The target was a DUF3008 domain-containing protein from the FCB group of bacteria, possibly a single domain of the full protein: MPEKTPEKPMTLAERKAKEREERTKLIRKAGKGDKKALKVLSGPPYHMKVFTPEEREEYMKQQAEQS

The starting binder was a nanobody (VHH) of 126 residues: QVQLVESGGGLVQAGDSLRLSCAASGRTSSIFAMAWFRQAPGKEREFVAAIILEYLILYYADSVRGRFTISKDNAKNTVNLRMNSLKSEDTAIYYCAALRPKSPFTFPEADEYDYWGQGTQVTVSS

The site had three parts: a helical face running from Arg20 to Gly31, a loop from Tyr46 to Phe51, and a further helical stretch bearing Arg56, Tyr59, Met60 and Gln63. The nanobody's CDR3 lay mostly against the first helical face, while CDR2 and nearby framework residues reached the loop and the later helix. Residues are numbered sequentially along each chain, without an antibody numbering scheme.

All structures and effects on binding described here were computed, and only experiments could confirm them. Each variant was built from and compared with the template, meaning the best design up to that point. The starting nanobody was the first template.

The first variant, L56F+P104F, had a negative predicted effect. In the template, Leu56 of CDR2 nestled against the target's Phe51, Arg56 and Tyr59. Pro104 of CDR3 rested on the target's Arg20 and Thr24, with a backbone hydrogen bond to Arg20. The variant could not be placed reliably on the target. Phenylalanine may have been too bulky at either position, or the loss of proline may have loosened CDR3, but the paired edits could not be judged separately.

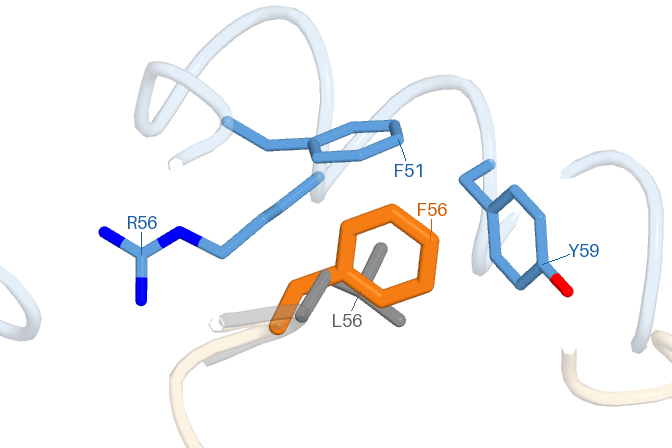
L56F, laid onto the template's pose near target Phe51, Arg56 and Tyr59, with the old side chain in gray, the new one in orange and target residues in blue. Only one of the repeated predictions is pictured each time, with dashes for its possible hydrogen bonds; the text follows the consensus of the predictions, so the two can differ.

L56R made the nanobody much less likely to bind, by the model. No dependable pose remained to replace the leucine's fit against the target's Phe51, Arg56 and Tyr59. Arginine is longer than leucine and positively charged, so it probably suited neither the aromatic rings nor the target's own arginine.

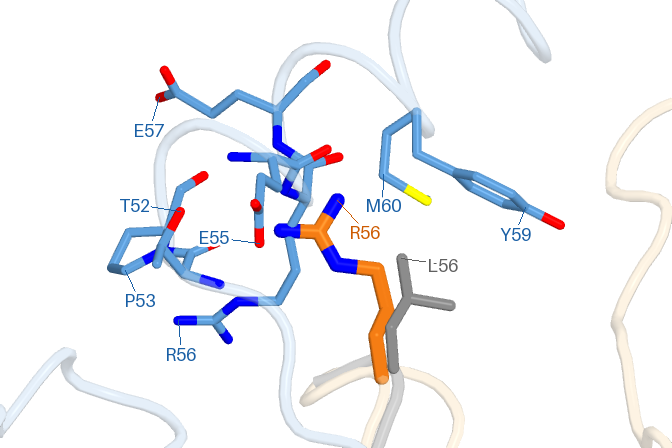
L56R, laid onto the template's pose, among target residues including Glu55, Arg56, Tyr59 and Met60.

For L58P+F105Y, the predicted effect was strongly negative. The binder's Leu58 had lain against Lys49 of the target loop, and their backbones had shared a hydrogen bond. Phe105 in CDR3 had covered the target's Thr24 and Ile27 while making a backbone hydrogen bond to Thr24. The variant's position on the target was uncertain. Proline lacks an amide hydrogen and can disrupt backbone pairing, while tyrosine adds a hydroxyl that is costly to bury. Either could have been responsible.

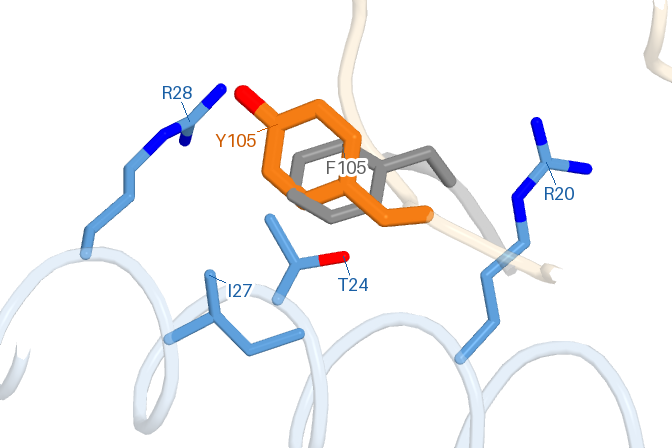
F105Y, laid onto the template's pose, with target Arg20, Thr24, Ile27 and Arg28.

L58Y also had a large negative predicted effect, and no trustworthy complex emerged. Unlike proline, tyrosine could in principle have kept the backbone hydrogen bond to the target's Lys49. This suggested that the side chain mattered too, with leucine fitting along the lysine's hydrocarbon stem in a way that a rigid ring could not.

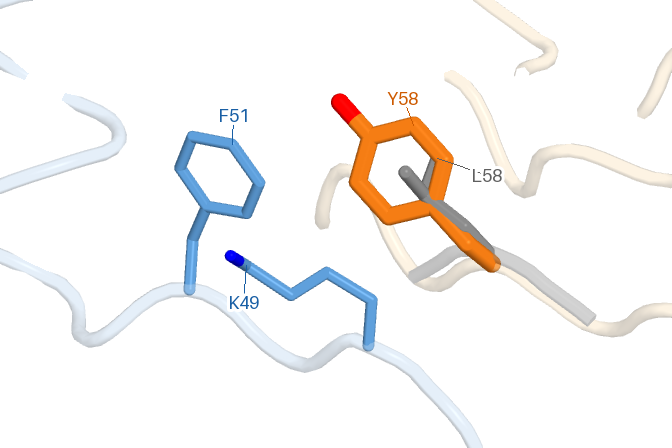
L58Y, laid onto the template's pose, beside target Lys49 and Phe51.

With I57L, binding became less likely, by the model. Ile57 of CDR2 had been in contact with the target's Met48 and Val50, whereas the leucine variant settled into no clear pose. The two side chains have the same size and similar hydrophobicity, so shape was the likely issue. Isoleucine branches nearer the backbone and favors an extended chain, which may have helped its neighbor Leu58 pair with the target loop.

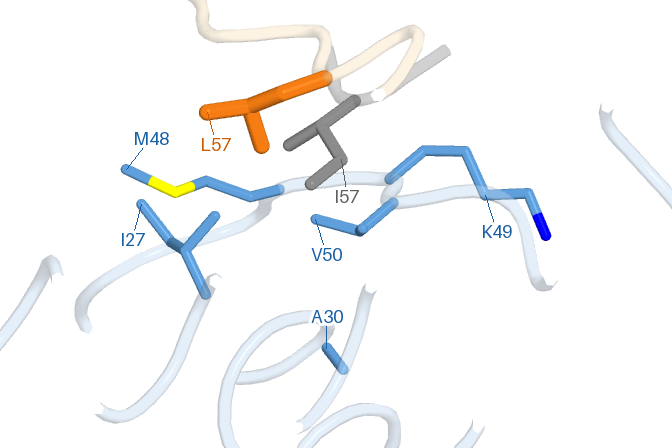
I57L, with target Ile27, Ala30, Met48, Lys49 and Val50.

The predicted effect of Y59H was positive. The binder's Tyr59, in CDR2, had leaned on the target's Met48, and histidine did the same with a smaller, more polar ring. Elsewhere, framework Arg65 stopped resting against the target's His47. These contacts did not explain the gain, although they showed that either ring could lie against the methionine. Y59H was carried into the template.

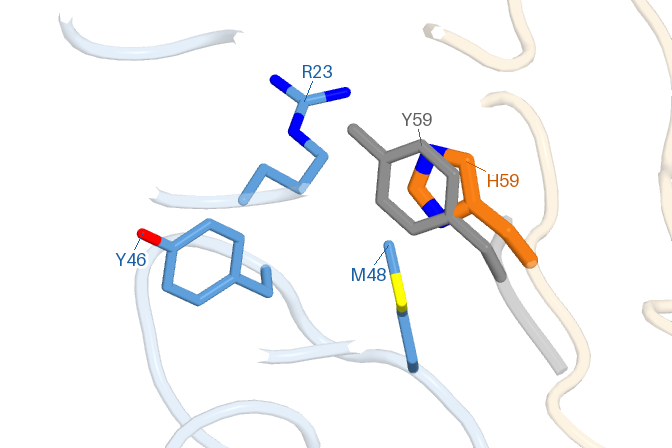
Y59H, with target Arg23, Tyr46 and Met48.

F105H left the binder far less likely to bind, by the model. The phenylalanine had lain across the target's Thr24 and Ile27, and with histidine there the binding pose became unreliable. Histidine keeps a flat ring but is smaller, and its nitrogens prefer water or hydrogen-bonding partners. This patch of helix probably needed a fully nonpolar ring to cover it.

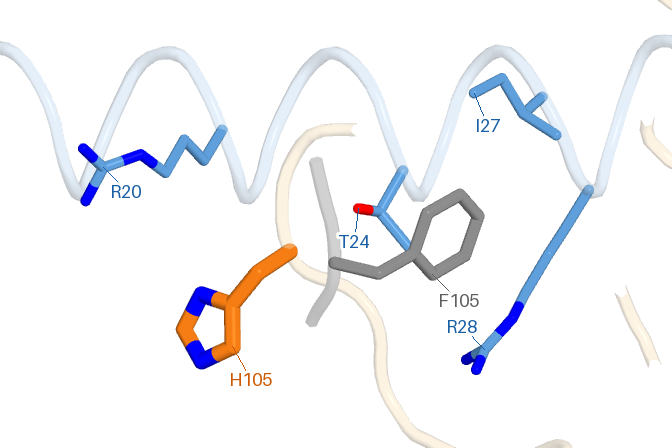
F105H, with target Arg20, Thr24, Ile27 and Arg28.

The pair I57H+F105W produced a strongly negative predicted effect. It replaced both the isoleucine that touched the target's Met48 and Val50 and the phenylalanine that touched its Thr24 and Ile27, and no credible pose was found. A polar ring at position 57 and an enlarged ring at position 105 were each plausible misfits, though their shares of the loss were unknown.

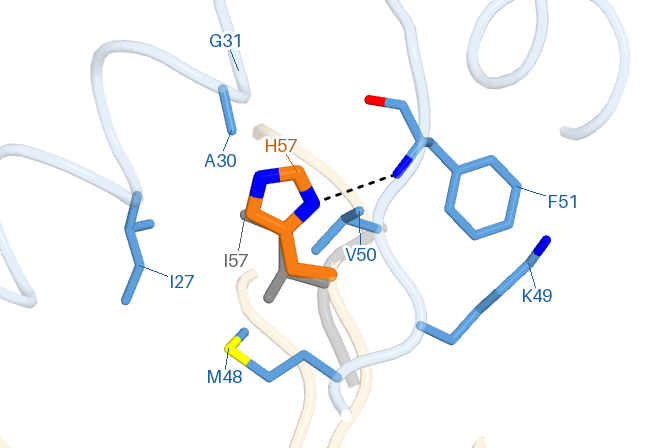
I57H, among target residues including Ile27, Met48, Val50 and Phe51.

Binding was much less likely with I52E, by the model. Ile52 of CDR2 had made a hydrophobic contact with the target's Ile27, a residue also approached by the binder's Tyr55, Phe105 and Phe107. The glutamate variant had no well-defined pose. A carboxylate in this nonpolar cluster would probably have had to shed water without finding a compensating charge.

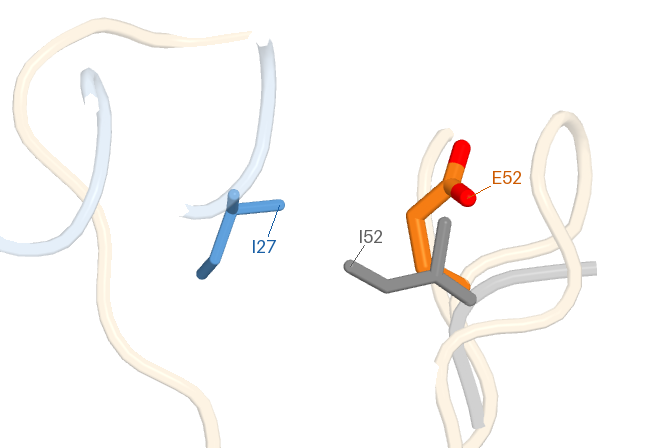
I52E, next to target Ile27.

I57V+T106I was predicted to have a large negative effect. In the template, Ile57 met the target's Met48 and Val50, and Thr106 of CDR3 lay against its Arg20. The variant could not be positioned with any certainty. Valine kept isoleucine's branching but was a carbon short, which could have left a gap. Isoleucine at position 106 removed a hydroxyl next to a charged residue. The comparison did not reveal which edit mattered more.

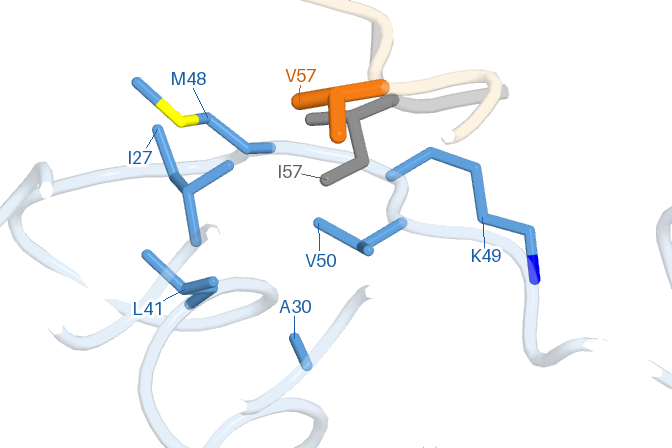
I57V, among target residues including Ile27, Leu41, Met48 and Val50.

For I52F, too, the predicted effect was strongly negative, with no reliable pose. Phenylalanine could have offered the target's Ile27 a nonpolar partner, as isoleucine had, but it is larger and flatter. Taken with the glutamate result, this suggested that position 52 needed a compact hydrophobic side chain, perhaps to support the surrounding binder residues as well as to touch the target.

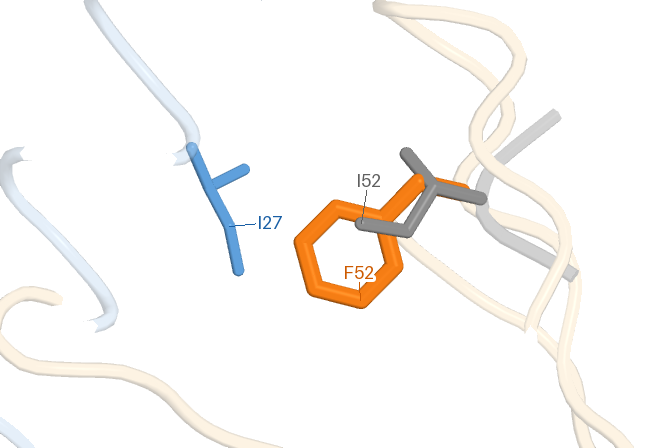
I52F, next to target Ile27.

E112D made the binder more likely to bind, by the model. Glu112 in CDR3 had formed a salt bridge with the target's Arg20, and aspartate preserved it. Because the partner was unchanged, the contacts alone did not account for the improvement. One possibility was that the shorter side chain held its charge in place with less loss of flexibility. The template now carried Y59H+E112D.

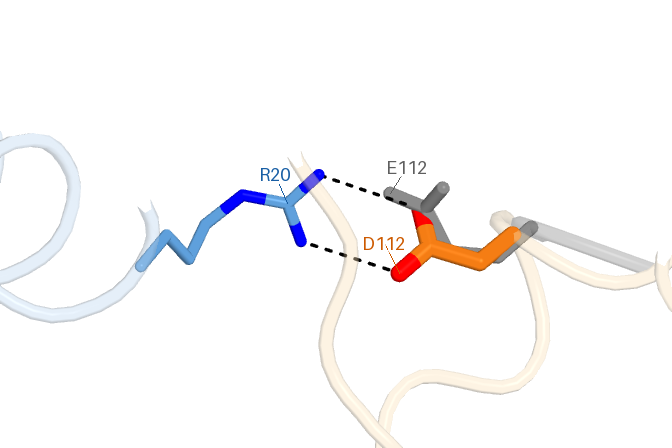
E112D, with target Arg20.

L56W had a large negative predicted effect. Leucine's contacts with the target's Phe51, Arg56 and Tyr59 gave way to an uncertain pose. Tryptophan might seem a natural partner for aromatic rings and an arginine, but phenylalanine, arginine and tryptophan had now all appeared at this position in variants that fared worse. Each is larger than leucine, so limited space was the simplest shared explanation.

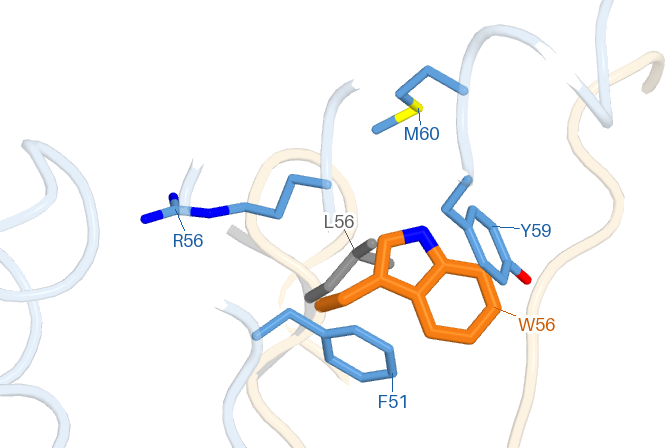
L56W, laid onto the template's pose, with target Phe51, Arg56, Tyr59 and Met60.

The predicted effect of S103E was neutral. Ser103 of CDR3 had been hydrogen-bonded to the target's Arg28. Glutamate formed a salt bridge with that arginine and rested against both it and Thr24, while a hydrogen bond from framework Arg65 to the backbone of the target's His47 disappeared. The cost of ordering and partly dehydrating a long, charged side chain may have offset the new contacts. The template kept serine.

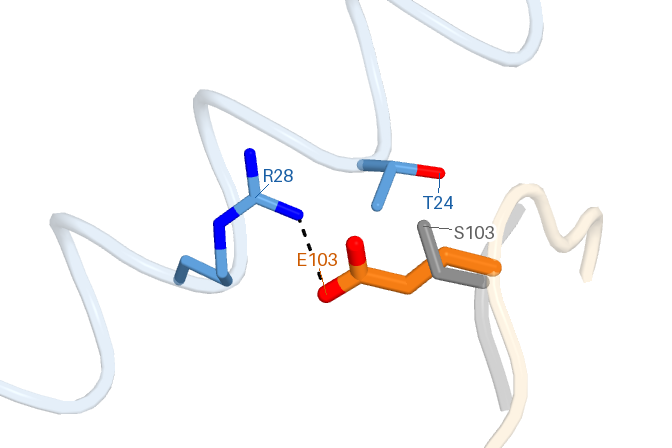
S103E, with target Thr24 and Arg28.

H59Y+T106D had a positive predicted effect. The restored tyrosine lay on the target's Met48, just as histidine had. Aspartate at position 106 kept threonine's contact with the target's Arg20 and added salt bridges to Arg20 and Arg23. Elsewhere, framework Lys72 gained a backbone hydrogen bond to the target's Gln63, and the binder's Lys102 came close to the like-charged Arg20. The salt bridges were an attractive explanation, especially as histidine had earlier outperformed tyrosine, but T106D was never tested alone. Both edits were kept, leaving the template with T106D+E112D relative to the start.

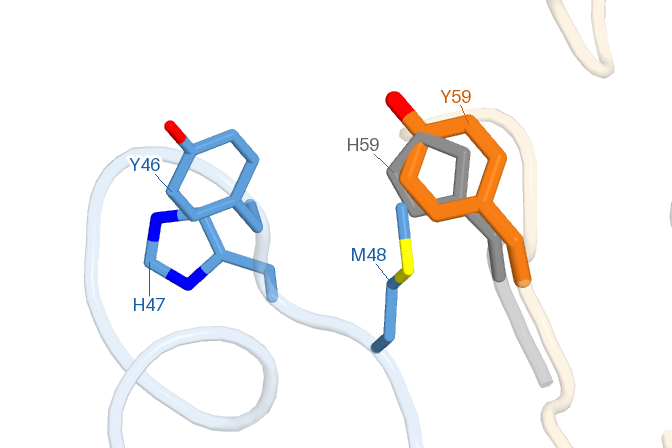
H59Y, with target Tyr46, His47 and Met48.

D111E left the likelihood of binding about the same, by the model. Neither aspartate nor glutamate at this CDR3 position made a persistent contact with the target. The binder's Lys102 was no longer close to the target's Arg20, but this brought no evident benefit. Lengthening an acidic side chain away from the interface apparently mattered little, and the edit was not kept.

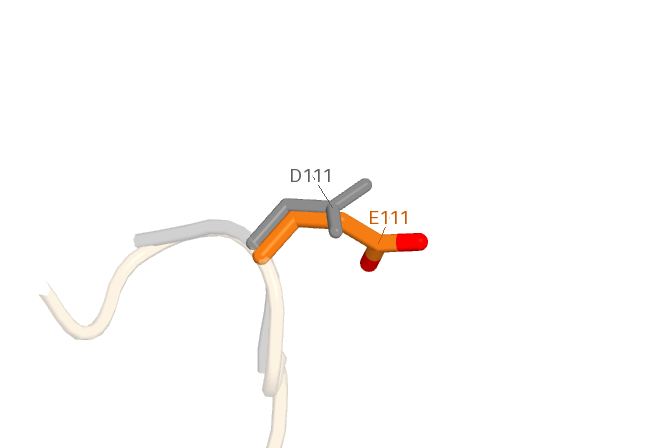
D111E, with no target residue near enough to be drawn.

P108D likewise had a neutral predicted effect. Pro108 in CDR3 had no lasting contact with the target, and aspartate acquired none. The loop seemed to tolerate losing this proline, but an extra negative charge without a nearby partner offered no apparent advantage. The template was unchanged.

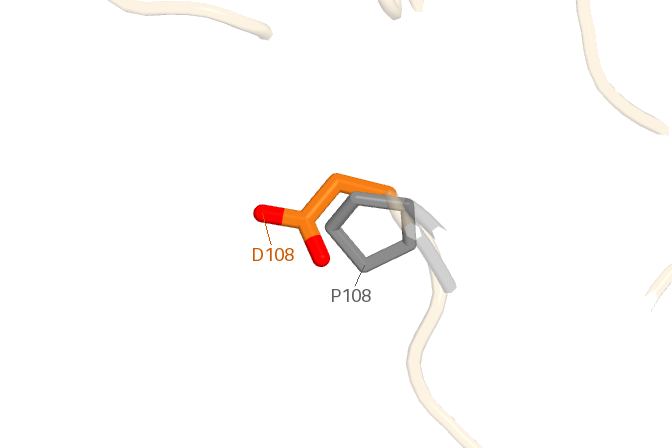
P108D, with no target residue near enough to be drawn.

When S103E was tried on the template containing Asp106, binding was again about as likely as before, by the model. Glutamate replaced serine's hydrogen bond to the target's Arg28 with a salt bridge and touched Thr24, and the binder's Lys102 no longer sat close to Arg20. The same result on two templates suggested that serine already served this position adequately, and it was retained.

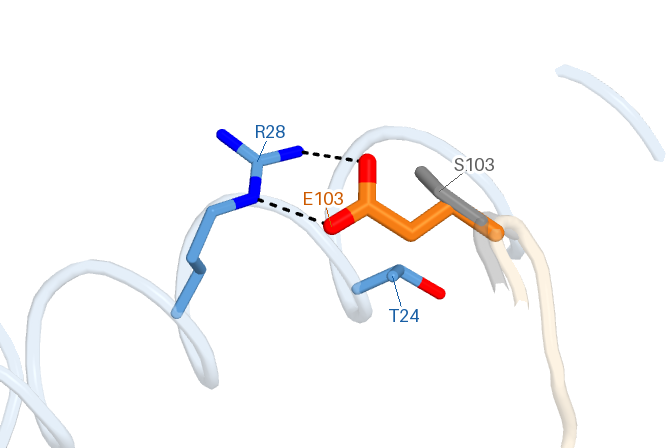
S103E, with target Thr24 and Arg28.

The best design overall was therefore the starting nanobody with T106D+E112D: QVQLVESGGGLVQAGDSLRLSCAASGRTSSIFAMAWFRQAPGKEREFVAAIILEYLILYYADSVRGRFTISKDNAKNTVNLRMNSLKSEDTAIYYCAALRPKSPFDFPEADDYDYWGQGTQVTVSS

By the model, it was far more likely to bind than the start, although its interface was predicted with only moderate confidence.

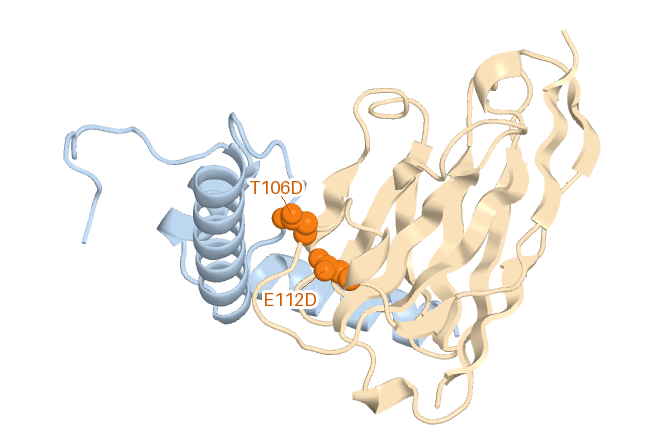
The whole final complex, with the target in pale blue, the binder in pale orange and the side chains that differ from the start as orange spheres.

For this target, the predictions favored a closely fitted hydrophobic center with short acidic side chains beside it. In CDR2, they favored Leu56 against the target's Phe51, Arg56 and Tyr59, Ile57 against Met48 and Val50, and Leu58 paired backbone to backbone with Lys49. Isoleucine was also preferred at position 52, although it had no steady target contact in the final complex, and position 59 accepted tyrosine or histidine against Met48. In CDR3, phenylalanine was preferred at position 105, over the target's Thr24 and Ile27. The binder's Tyr55, Lys72 and Phe107 also lay in the interface but were never varied, and Pro104 was changed only in a pair.

The predicted gains that remained in the final design centered on the target's basic helical face, with Asp112 facing Arg20 and Asp106, introduced alongside another edit, reaching Arg20 and Arg23. Acidic edits were not favored everywhere, since they made little difference at positions 103, 108 and 111. The predictions argued against added bulk, charge, polarity or altered branching at positions 52, 56, 57, 58 and 105, where even a swap of isoleucine for leucine lowered the modelled likelihood of binding.